A binder for the Mu-like prophage protein gp46, from Gammaproteobacteria, had to cover a largely nonpolar helical surface bordered by aspartates and loops. The chemical problem was to bury the greasy side chains without leaving the nearby charges stranded. Every structure and binding effect described here was predicted by computer, and none was measured.

The target sequence: MSDIAIRPDGTGFDFGLLEGDLEMDATLETAIWISLFTDRRLPDDQALPPGVDDRRGCWMDAYPEVPGDAMGSLLWLLAYEKWSEPARQKAEAWAREALQWLLDDGVAEAVDVVATLPRPLMLGLAVAITDPAGRVSACQTTAPWPAA

The starting binder, a 70-residue minibinder: SDEELKRAADYVLENSDDPDKYFNAFVRLFEAVKKGYGDEVLLEFLFFLKEKGAFTSRMRSFIRKFIREN

Predicted starting complex, target first:
Amino acid sequence: MSDIAIRPDGTGFDFGLLEGDLEMDATLETAIWISLFTDRRLPDDQALPPGVDDRRGCWMDAYPEVPGDAMGSLLWLLAYEKWSEPARQKAEAWAREALQWLLDDGVAEAVDVVATLPRPLMLGLAVAITDPAGRVSACQTTAPWPAA
Amino acid sequence: SDEELKRAADYVLENSDDPDKYFNAFVRLFEAVKKGYGDEVLLEFLFFLKEKGAFTSRMRSFIRKFIREN
Repeated sequence: MSDIAIRPDGTGFDFGLLEGDLEMDATLETAIWISLFTDRRLPDDQALPPGVDDRRGCWMDAYPEVPGDAMGSLLWLLAYEKWSEPARQKAEAWAREALQWLLDDGVAEAVDVVATLPRPLMLGLAVAITDPAGRVSACQTTAPWPAA
Repeated sequence: SDEELKRAADYVLENSDDPDKYFNAFVRLFEAVKKGYGDEVLLEFLFFLKEKGAFTSRMRSFIRKFIREN
């Protein structure tokens, strides 16, 4: 009996096993990129970075984003972070938060996110989704570090 | 086709600030992606909406419902 060892650990999913076996549905992948690369409003109880006066979020939607319900991420805050390992950890946490709705809506039973620093001023993001039937699919991208 | 879809999306972006027209174009683009084409056009449209501040809660609700049901 052969199986792919996908182990539960601190990092979750082994992205080295992705070659062709874990192709993601295009609409789900698009929804993931929308969630990661549109701006979520910084909650009013959190301090803006020095010199920043815009909490971002949707301009035509005057109602505040509901935590866990929001589409969008706080990745735009990376514009005020040095490209660094501490910022990578923040990016990873913000990306996971942006995808929480997949768990809340029952689309996923597990969401695994890895952020990387593939080269200066670039952010790498890899996402693996385990659906309720246990099927895993994954996607990844490299994007410019956000700018102010 | 991607080219037809892009021309339609660009027309809406250039000729309207009407939220209903943005939403209708968004739905059309998302349905095209489900059929297997136009994903780059949809992403370009969304990044344009992000720059304008025109990505709405209605669009977010649509995405969540669509993904949950499909």

In the starting model, the binder's second, third and fourth helices, with the loop before the fourth, lay across target Thr27, Thr30, Ala31, Ile34, Met71 and Trp101. Binder Lys50, Arg60 and Arg64 formed salt bridges to the surrounding aspartates. A script chose the swaps, all in the binder, and each round was compared with the working design, meaning the best one up to that point.

Round 1 made R68Q near the end of the fourth helix, where the arginine only grazed target Asp105 and Val107. In our computational screen, the swap was predicted to weaken binding, and it was dropped. The variant had no reliable placement on the target. Even a loosely held positive charge may have been useful beside an aspartate.

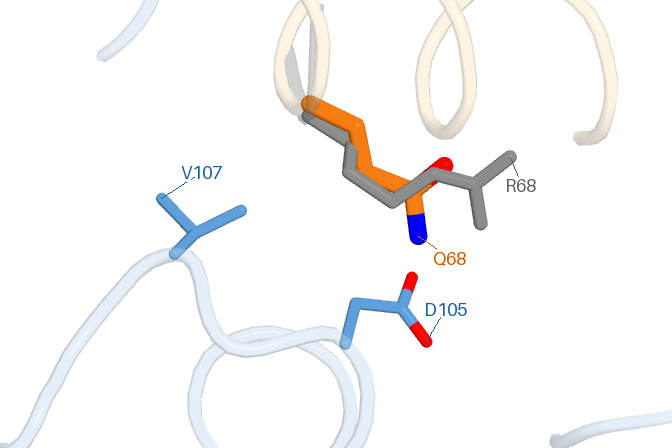
R68Q near target Asp105 and Val107, with the old side chain in gray, the new one in orange and target residues in blue. These views use one predicted model apiece and draw its polar contacts as dashes; the text goes by what most predictions agree on, which may be fewer bonds.

Round 2 made F55H in the loop, where the phenylalanine rested on target Ile34, Thr38 and Met71. The predicted outcome was a much less stable complex. No convincing bound arrangement emerged. Histidine keeps a ring but is smaller and more polar, probably a poor match for this greasy patch.

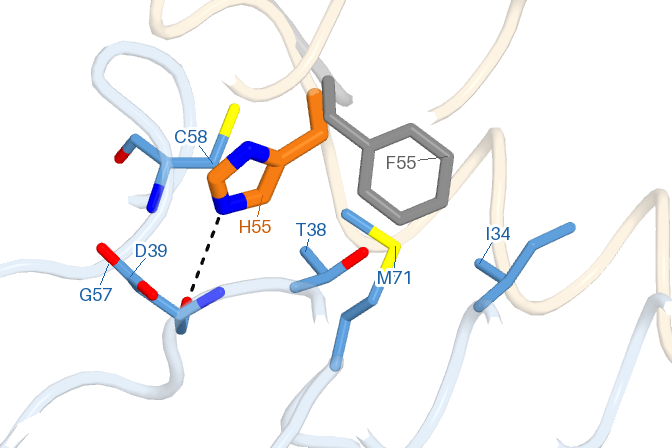
F55H with target Ile34, Thr38 and Met71.

Round 3 made I67V in the fourth helix, where the isoleucine touched target Thr27, Leu28, Ala31, Trp101 and Val107. Against the working design, the predicted advantage went to the variant, which took its place. Valine kept only Trp101 and Val107, while binder Lys34 drew back from target Thr27 and binder Ser57 stopped packing against target Asp61. Lost contacts do not explain a gain, though the shorter side chain may have let the helix settle more comfortably.

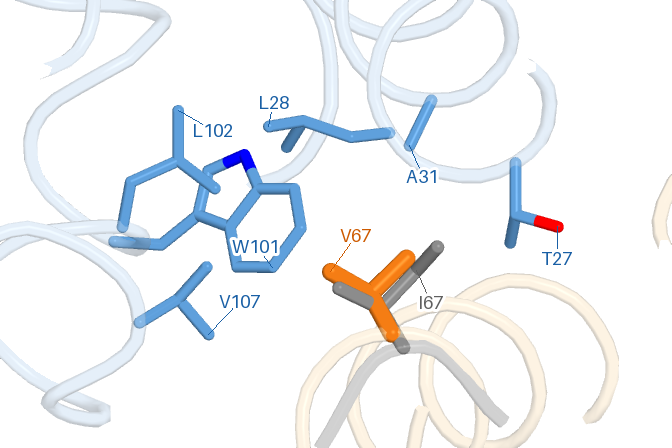
I67V among target Thr27, Leu28, Ala31, Trp101 and Val107.

Round 4 made S61Y, replacing a fourth-helix serine that had no lasting contact with the target. The swap was predicted to leave binding about the same and was not kept. Tyrosine reached target Val66, but this contact at the rim seemed to add little.

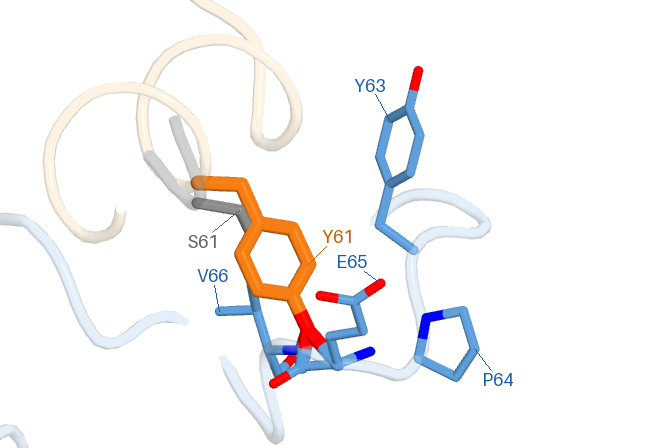
S61Y beside the target loop from Tyr63 to Val66.

Round 5 made F30S in the second helix, where the phenylalanine lay against target Thr27. The modelled complex was greatly destabilized. The variant could not be placed with confidence. Removing the ring probably left a hollow at the interface and may also have loosened the binder's own core.

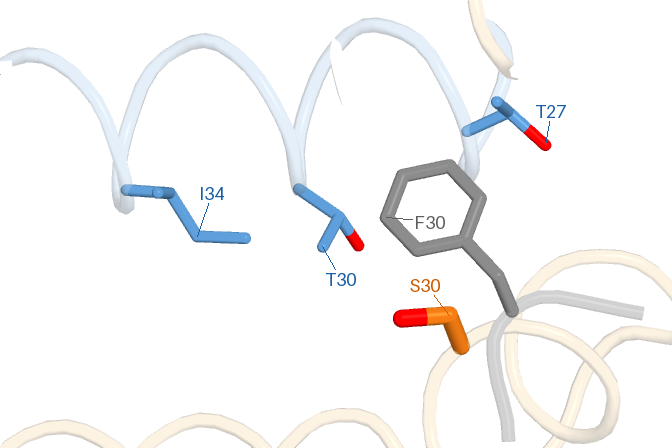
F30S facing target Thr27, Thr30 and Ile34.

Round 6 made K52N at a third-helix lysine that stood clear of the target. The computed comparison was roughly a tie, so the lysine stayed. Asparagine found no partner either, as might be expected of a polar exchange away from the interface. Binder Arg68 gained a salt bridge to target Asp105, without evident benefit.

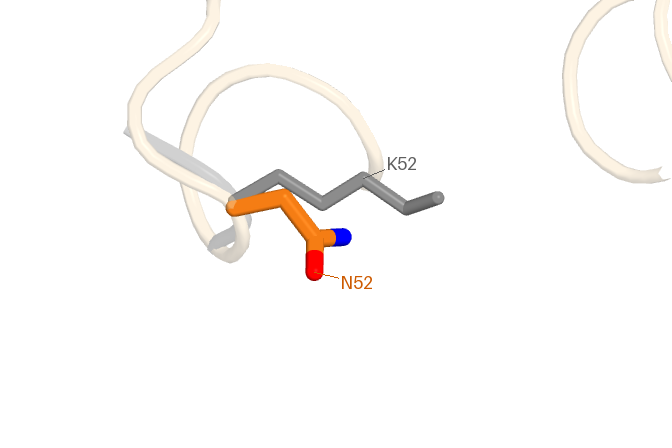
K52N, with no target residue close enough to be drawn.

Round 7 made D39A+S61Y+I63L. Binder Asp39, in the third helix, brushed target Thr30, Ser61 had no steady partner, and fourth-helix Ile63 sat against target Ala31, Ile34 and Met71. Our screen predicted weaker binding, and the set was discarded. Alanine still only brushed Thr30, tyrosine found nothing to hold, and leucine lost Ile34. Binder Lys50 also traded its salt bridge with target Asp39 for a hydrogen bond to that residue's backbone. Either loss could have mattered, but this round could not separate the swaps.

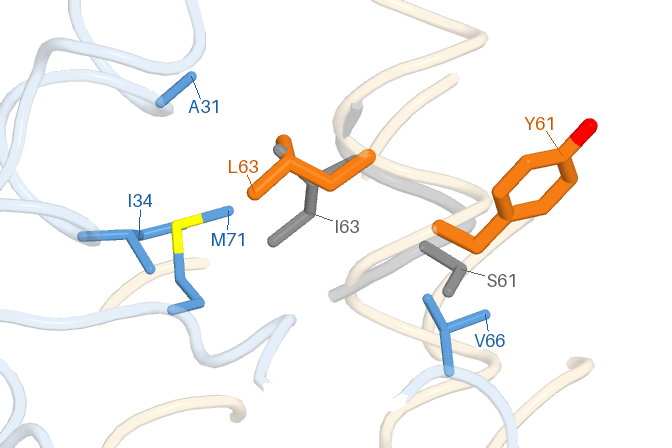
I63L and S61Y with target Ala31, Ile34, Val66 and Met71.

Round 8 made E44D+R64Q. Third-helix Glu44 had no regular target contact, whereas fourth-helix Arg64 lay along target Met71 and Trp101 and paired with target Asp105. The pair was predicted to destabilize the complex severely. No dependable pose remained. Arg64 was the likelier cause, since glutamine has neither its charge nor its reach, although aspartate also suits a helix less well than glutamate does.

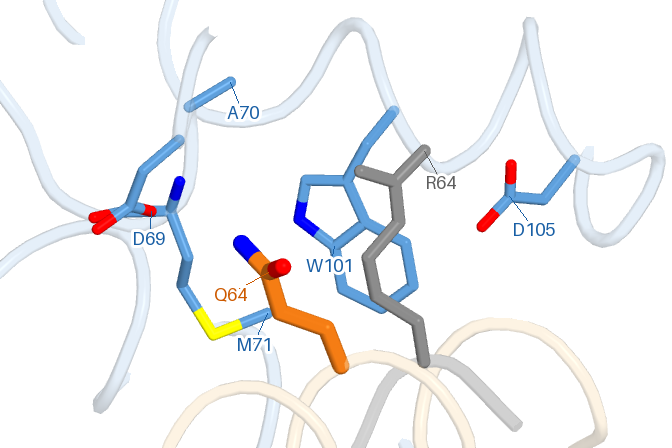
R64Q laid onto the earlier design's pose, near target Met71, Trp101 and Asp105.

Round 9 made F30T+K52F+G53Y. Binder Phe30 leaned on target Thr27, Lys52 was free of the target, and loop residue Gly53 skimmed target Cys58 and Trp59. The working design held a wide predicted advantage. The variant's position was uncertain. Losing Phe30 had already been costly with serine and might have been enough here, but the added rings could also have contributed.

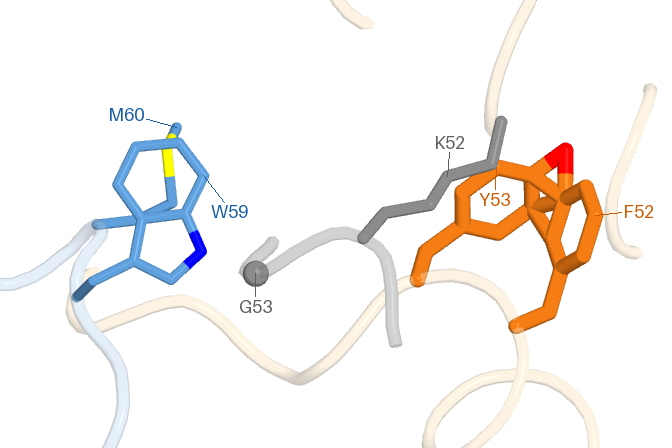
G53Y and K52F laid onto the earlier design's pose, near target Trp59 and Met60.

Round 10 made G53I alone, at the same glycine beside target Cys58 and Trp59. Binding was predicted to weaken sharply. Again no trustworthy pose was found. Glycine can adopt turn geometries that other residues resist, so a bulky replacement may have distorted the loop or crowded the target, which would fit the tyrosine variant too.

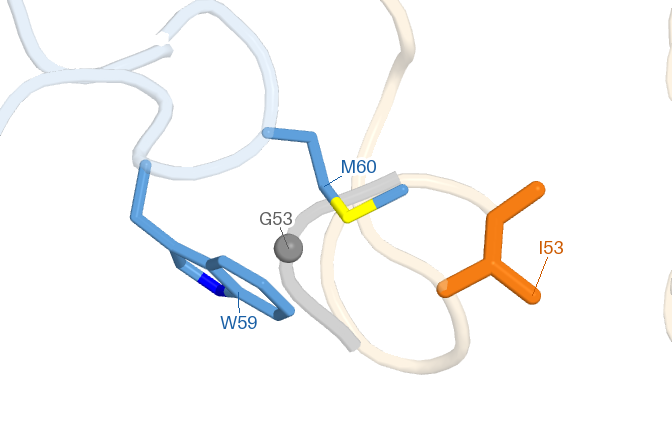
G53I laid onto the earlier design's pose, near target Trp59 and Met60.

Round 11 made F55R, where the loop phenylalanine now covered target Ile34 and Thr38. The computed outcome was a far less stable complex. The variant settled into no clear arrangement. As with histidine, a polar group had replaced a nonpolar ring, suggesting that this spot needed hydrophobic cover.

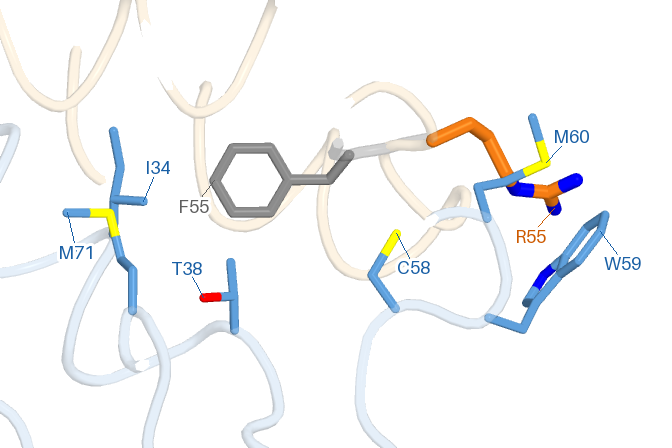
F55R laid onto the earlier design's pose, with target Ile34, Thr38, Met60 and Met71.

Round 12 made D39A+L46I in the third helix, where binder Asp39 grazed target Thr30 and Leu46 pressed on target Ile34. The predictions favored the variant by a large margin, and it became the working design, with Val67 retained. Both new residues kept their predecessors' contacts, and binder Leu43 now packed against target Thr30. Removing a charge and reshaping a nonpolar side chain may have seated the helix better, but neither swap was tested alone.

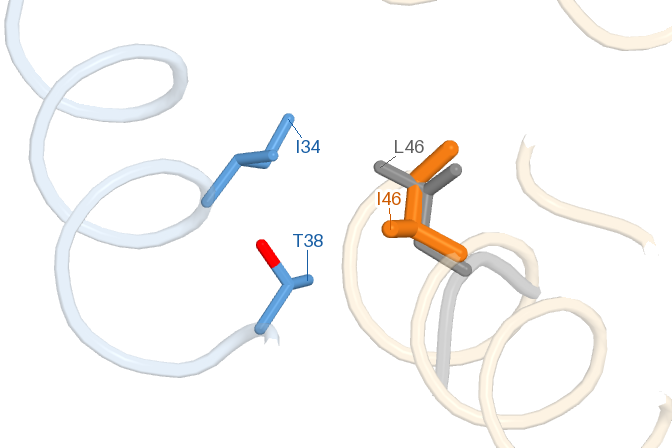
L46I beside target Ile34 and Thr38.

Round 13 made S61Y+I63L. Binder Ser61 now came just within reach of target Val66, and Ile63 still met target Ala31, Ile34 and Met71. Our screen predicted weaker binding, so neither was kept. Tyrosine packed against Val66, leucine added target Trp101 to the old contacts, and binder Arg64 hydrogen bonded to the backbone of target Pro67. These gains did not account for the decline.

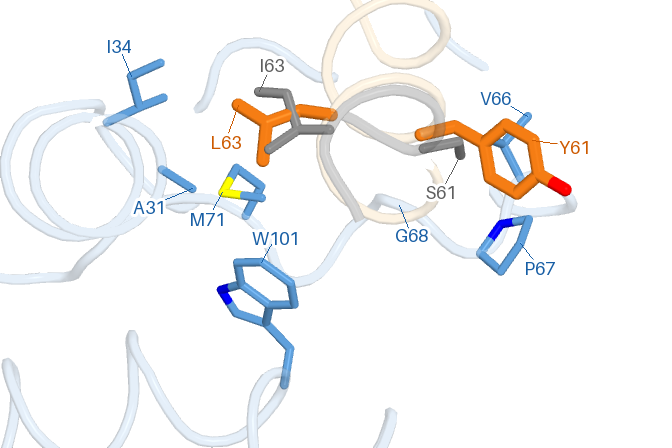
I63L and S61Y with target Ala31, Ile34, Val66, Met71 and Trp101.

Round 14 made A8L+L29A, in the first and second helices, where neither old residue had a steady target contact. The modelled complex became much less stable. The new residues also stayed off the target, yet binder Ile63 lost target Ala31. Adding bulk at one position and removing it at another probably disturbed the helix packing that supported the binding face.

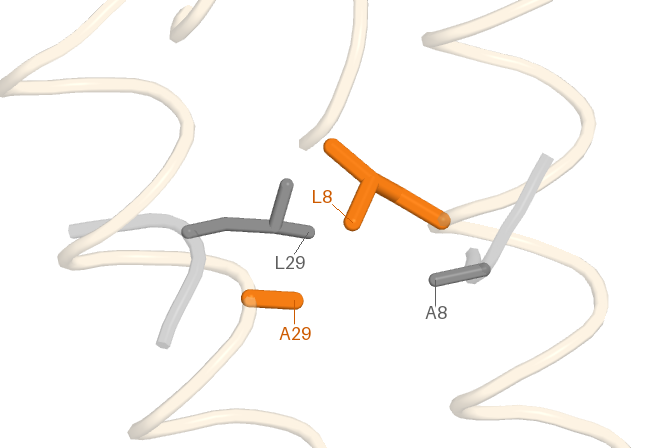
A8L and L29A, with the old binder laid onto the new pose and no target residue near enough to be drawn.

Round 15 made S61Y by itself, with the serine at the fringe of target Val66. Against the working design the prediction was about even, and serine stayed. The ring packed on Val66 as in round 4, again with no apparent return from this peripheral contact.

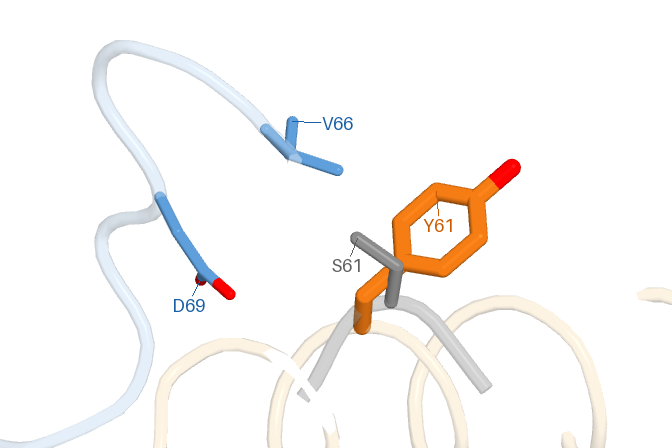
S61Y near target Val66 and Asp69.

Round 16 made I63L by itself, at the isoleucine touching target Ala31, Ile34 and Met71. The swap was predicted to weaken binding and was set aside. Leucine kept those neighbors and reached target Trp101, but binder Leu43 lost target Thr30 and binder Phe55 lost target Thr38. In these surroundings, leucine's different branching seemed to shift the packing elsewhere. It was therefore the likely cause of the decline in round 13.

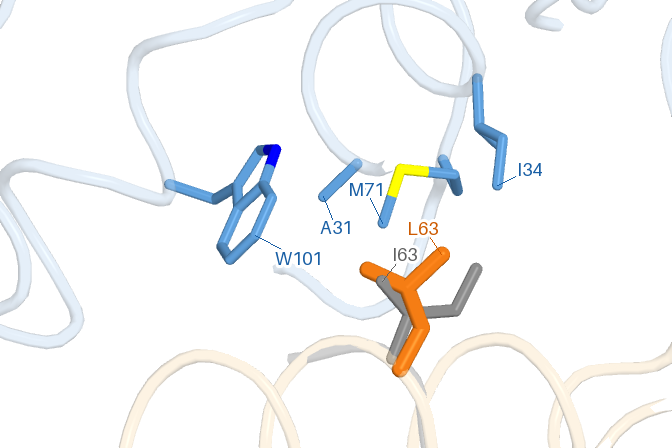
I63L among target Ala31, Ile34, Met71 and Trp101.

Round 17 made K34H+L42V. Second-helix Lys34 lightly touched target Thr27, and third-helix Leu42 rested on target Thr30. The predicted outcome was a large loss of complex stability. Histidine hydrogen bonded to Thr27, while valine no longer reached the target. Binder Tyr22, Ala39 and Gly53 picked up target Met60, Ala26 and Trp59, respectively, but binder Phe30 lost target Thr27 and Ile34, and binder Val33 lost target Ala26. The new outlying contacts apparently could not replace that packing, whichever swap had disrupted it.

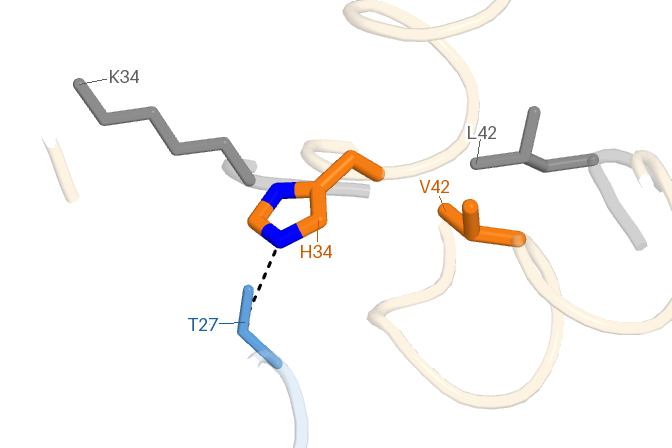
K34H and L42V near target Thr27, with the old binder laid onto the new pose.

Round 18 made R60L in the fourth helix. The arginine formed a salt bridge with target Asp61, lay against target Met71 and hydrogen bonded to its backbone. The computed advantage stayed with the working design. Leucine touched target Met60, Asp69 and Met71 but could make neither polar interaction, and binder Leu43 lost target Thr30. In this pose, the added nonpolar contact probably did not repay those losses.

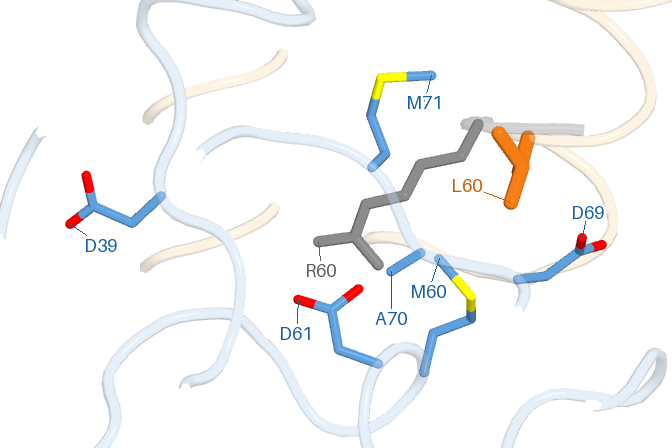
R60L with target Met60, Asp61, Asp69 and Met71.

Round 19 made I46F+R60L+I63L. Binder Ile46 touched target Ile34, Arg60 held target Asp61 and Met71, and Ile63 met target Ala31, Ile34 and Met71. Our screen predicted stronger binding, and the variant became the working design. The pose shifted, with Phe46 spanning target Ile34, Phe37 and Thr38, Leu60 resting on Met71, and Leu63 meeting Ala31, Ile34 and Trp101. Binder Phe26 also reached target Ile34, and binder Arg64 packed against target Met71 and Asp105. Each leucine swap had been unfavorable alone, so the larger ring may have created a fit that suited them. Because I46F was never isolated, the gain could be credited only to the combination.

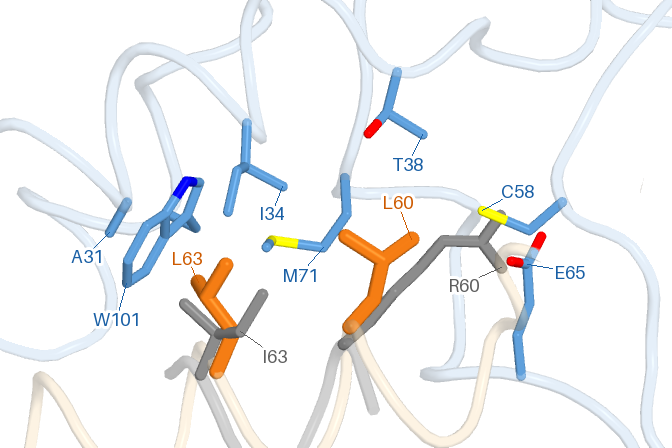
R60L and I63L with target Ala31, Ile34, Met71 and Trp101.

That variant was the best overall, with a confidently modelled interface and far better predicted binding than the start. It differed from the start by D39A+L46F+R60L+I63L+I67V.

The final sequence: SDEELKRAADYVLENSDDPDKYFNAFVRLFEAVKKGYGAEVLLEFFFFLKEKGAFTSRMLSFLRKFVREN

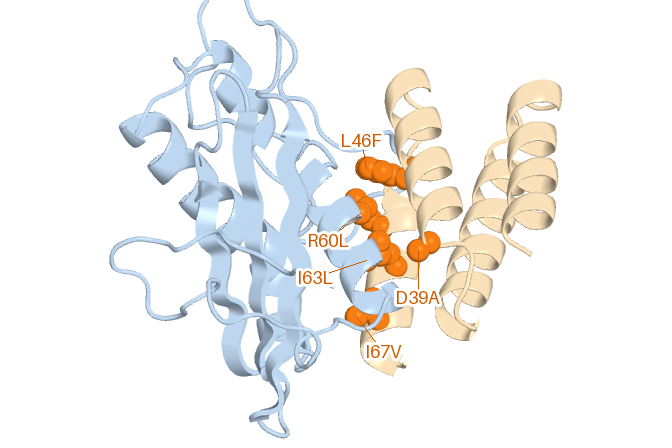
The whole final complex, with the target in pale blue, the binder in pale orange and the side chains that differ from the start as orange spheres.

The predictions favored broad nonpolar cover centered on target Ile34. Binder Phe30 and Phe55 had the clearest support from single swaps, and in the final model Phe26, Phe46 and Leu63 joined them around that residue. Binder Val33, Leu42, Leu43, Phe47 and Phe66 extended the cover along the target helix from Ala26 to Phe37. Against target Trp101 and Val107, the predictions preferred valine to isoleucine at binder position 67.

At the acidic rim, the predictions favored positive side chains. Binder Arg64 and Arg68 paired with target Asp105, and binder Lys50 with target Asp39, although Lys50 was never varied and Arg64 was changed only in company. Leucines at binder positions 60 and 63 were favored only together and alongside Phe46, while position 61 and a polar exchange at 52 made little difference.

The predictions argued against small or polar replacements for binder Phe30 and Phe55, bulk at Gly53, loss of the arginines facing target Asp105, and the paired size changes at binder positions 8 and 29. Extra contacts at the edge were not enough to improve a design, and the modelled fit of the central nonpolar surface appeared to matter more.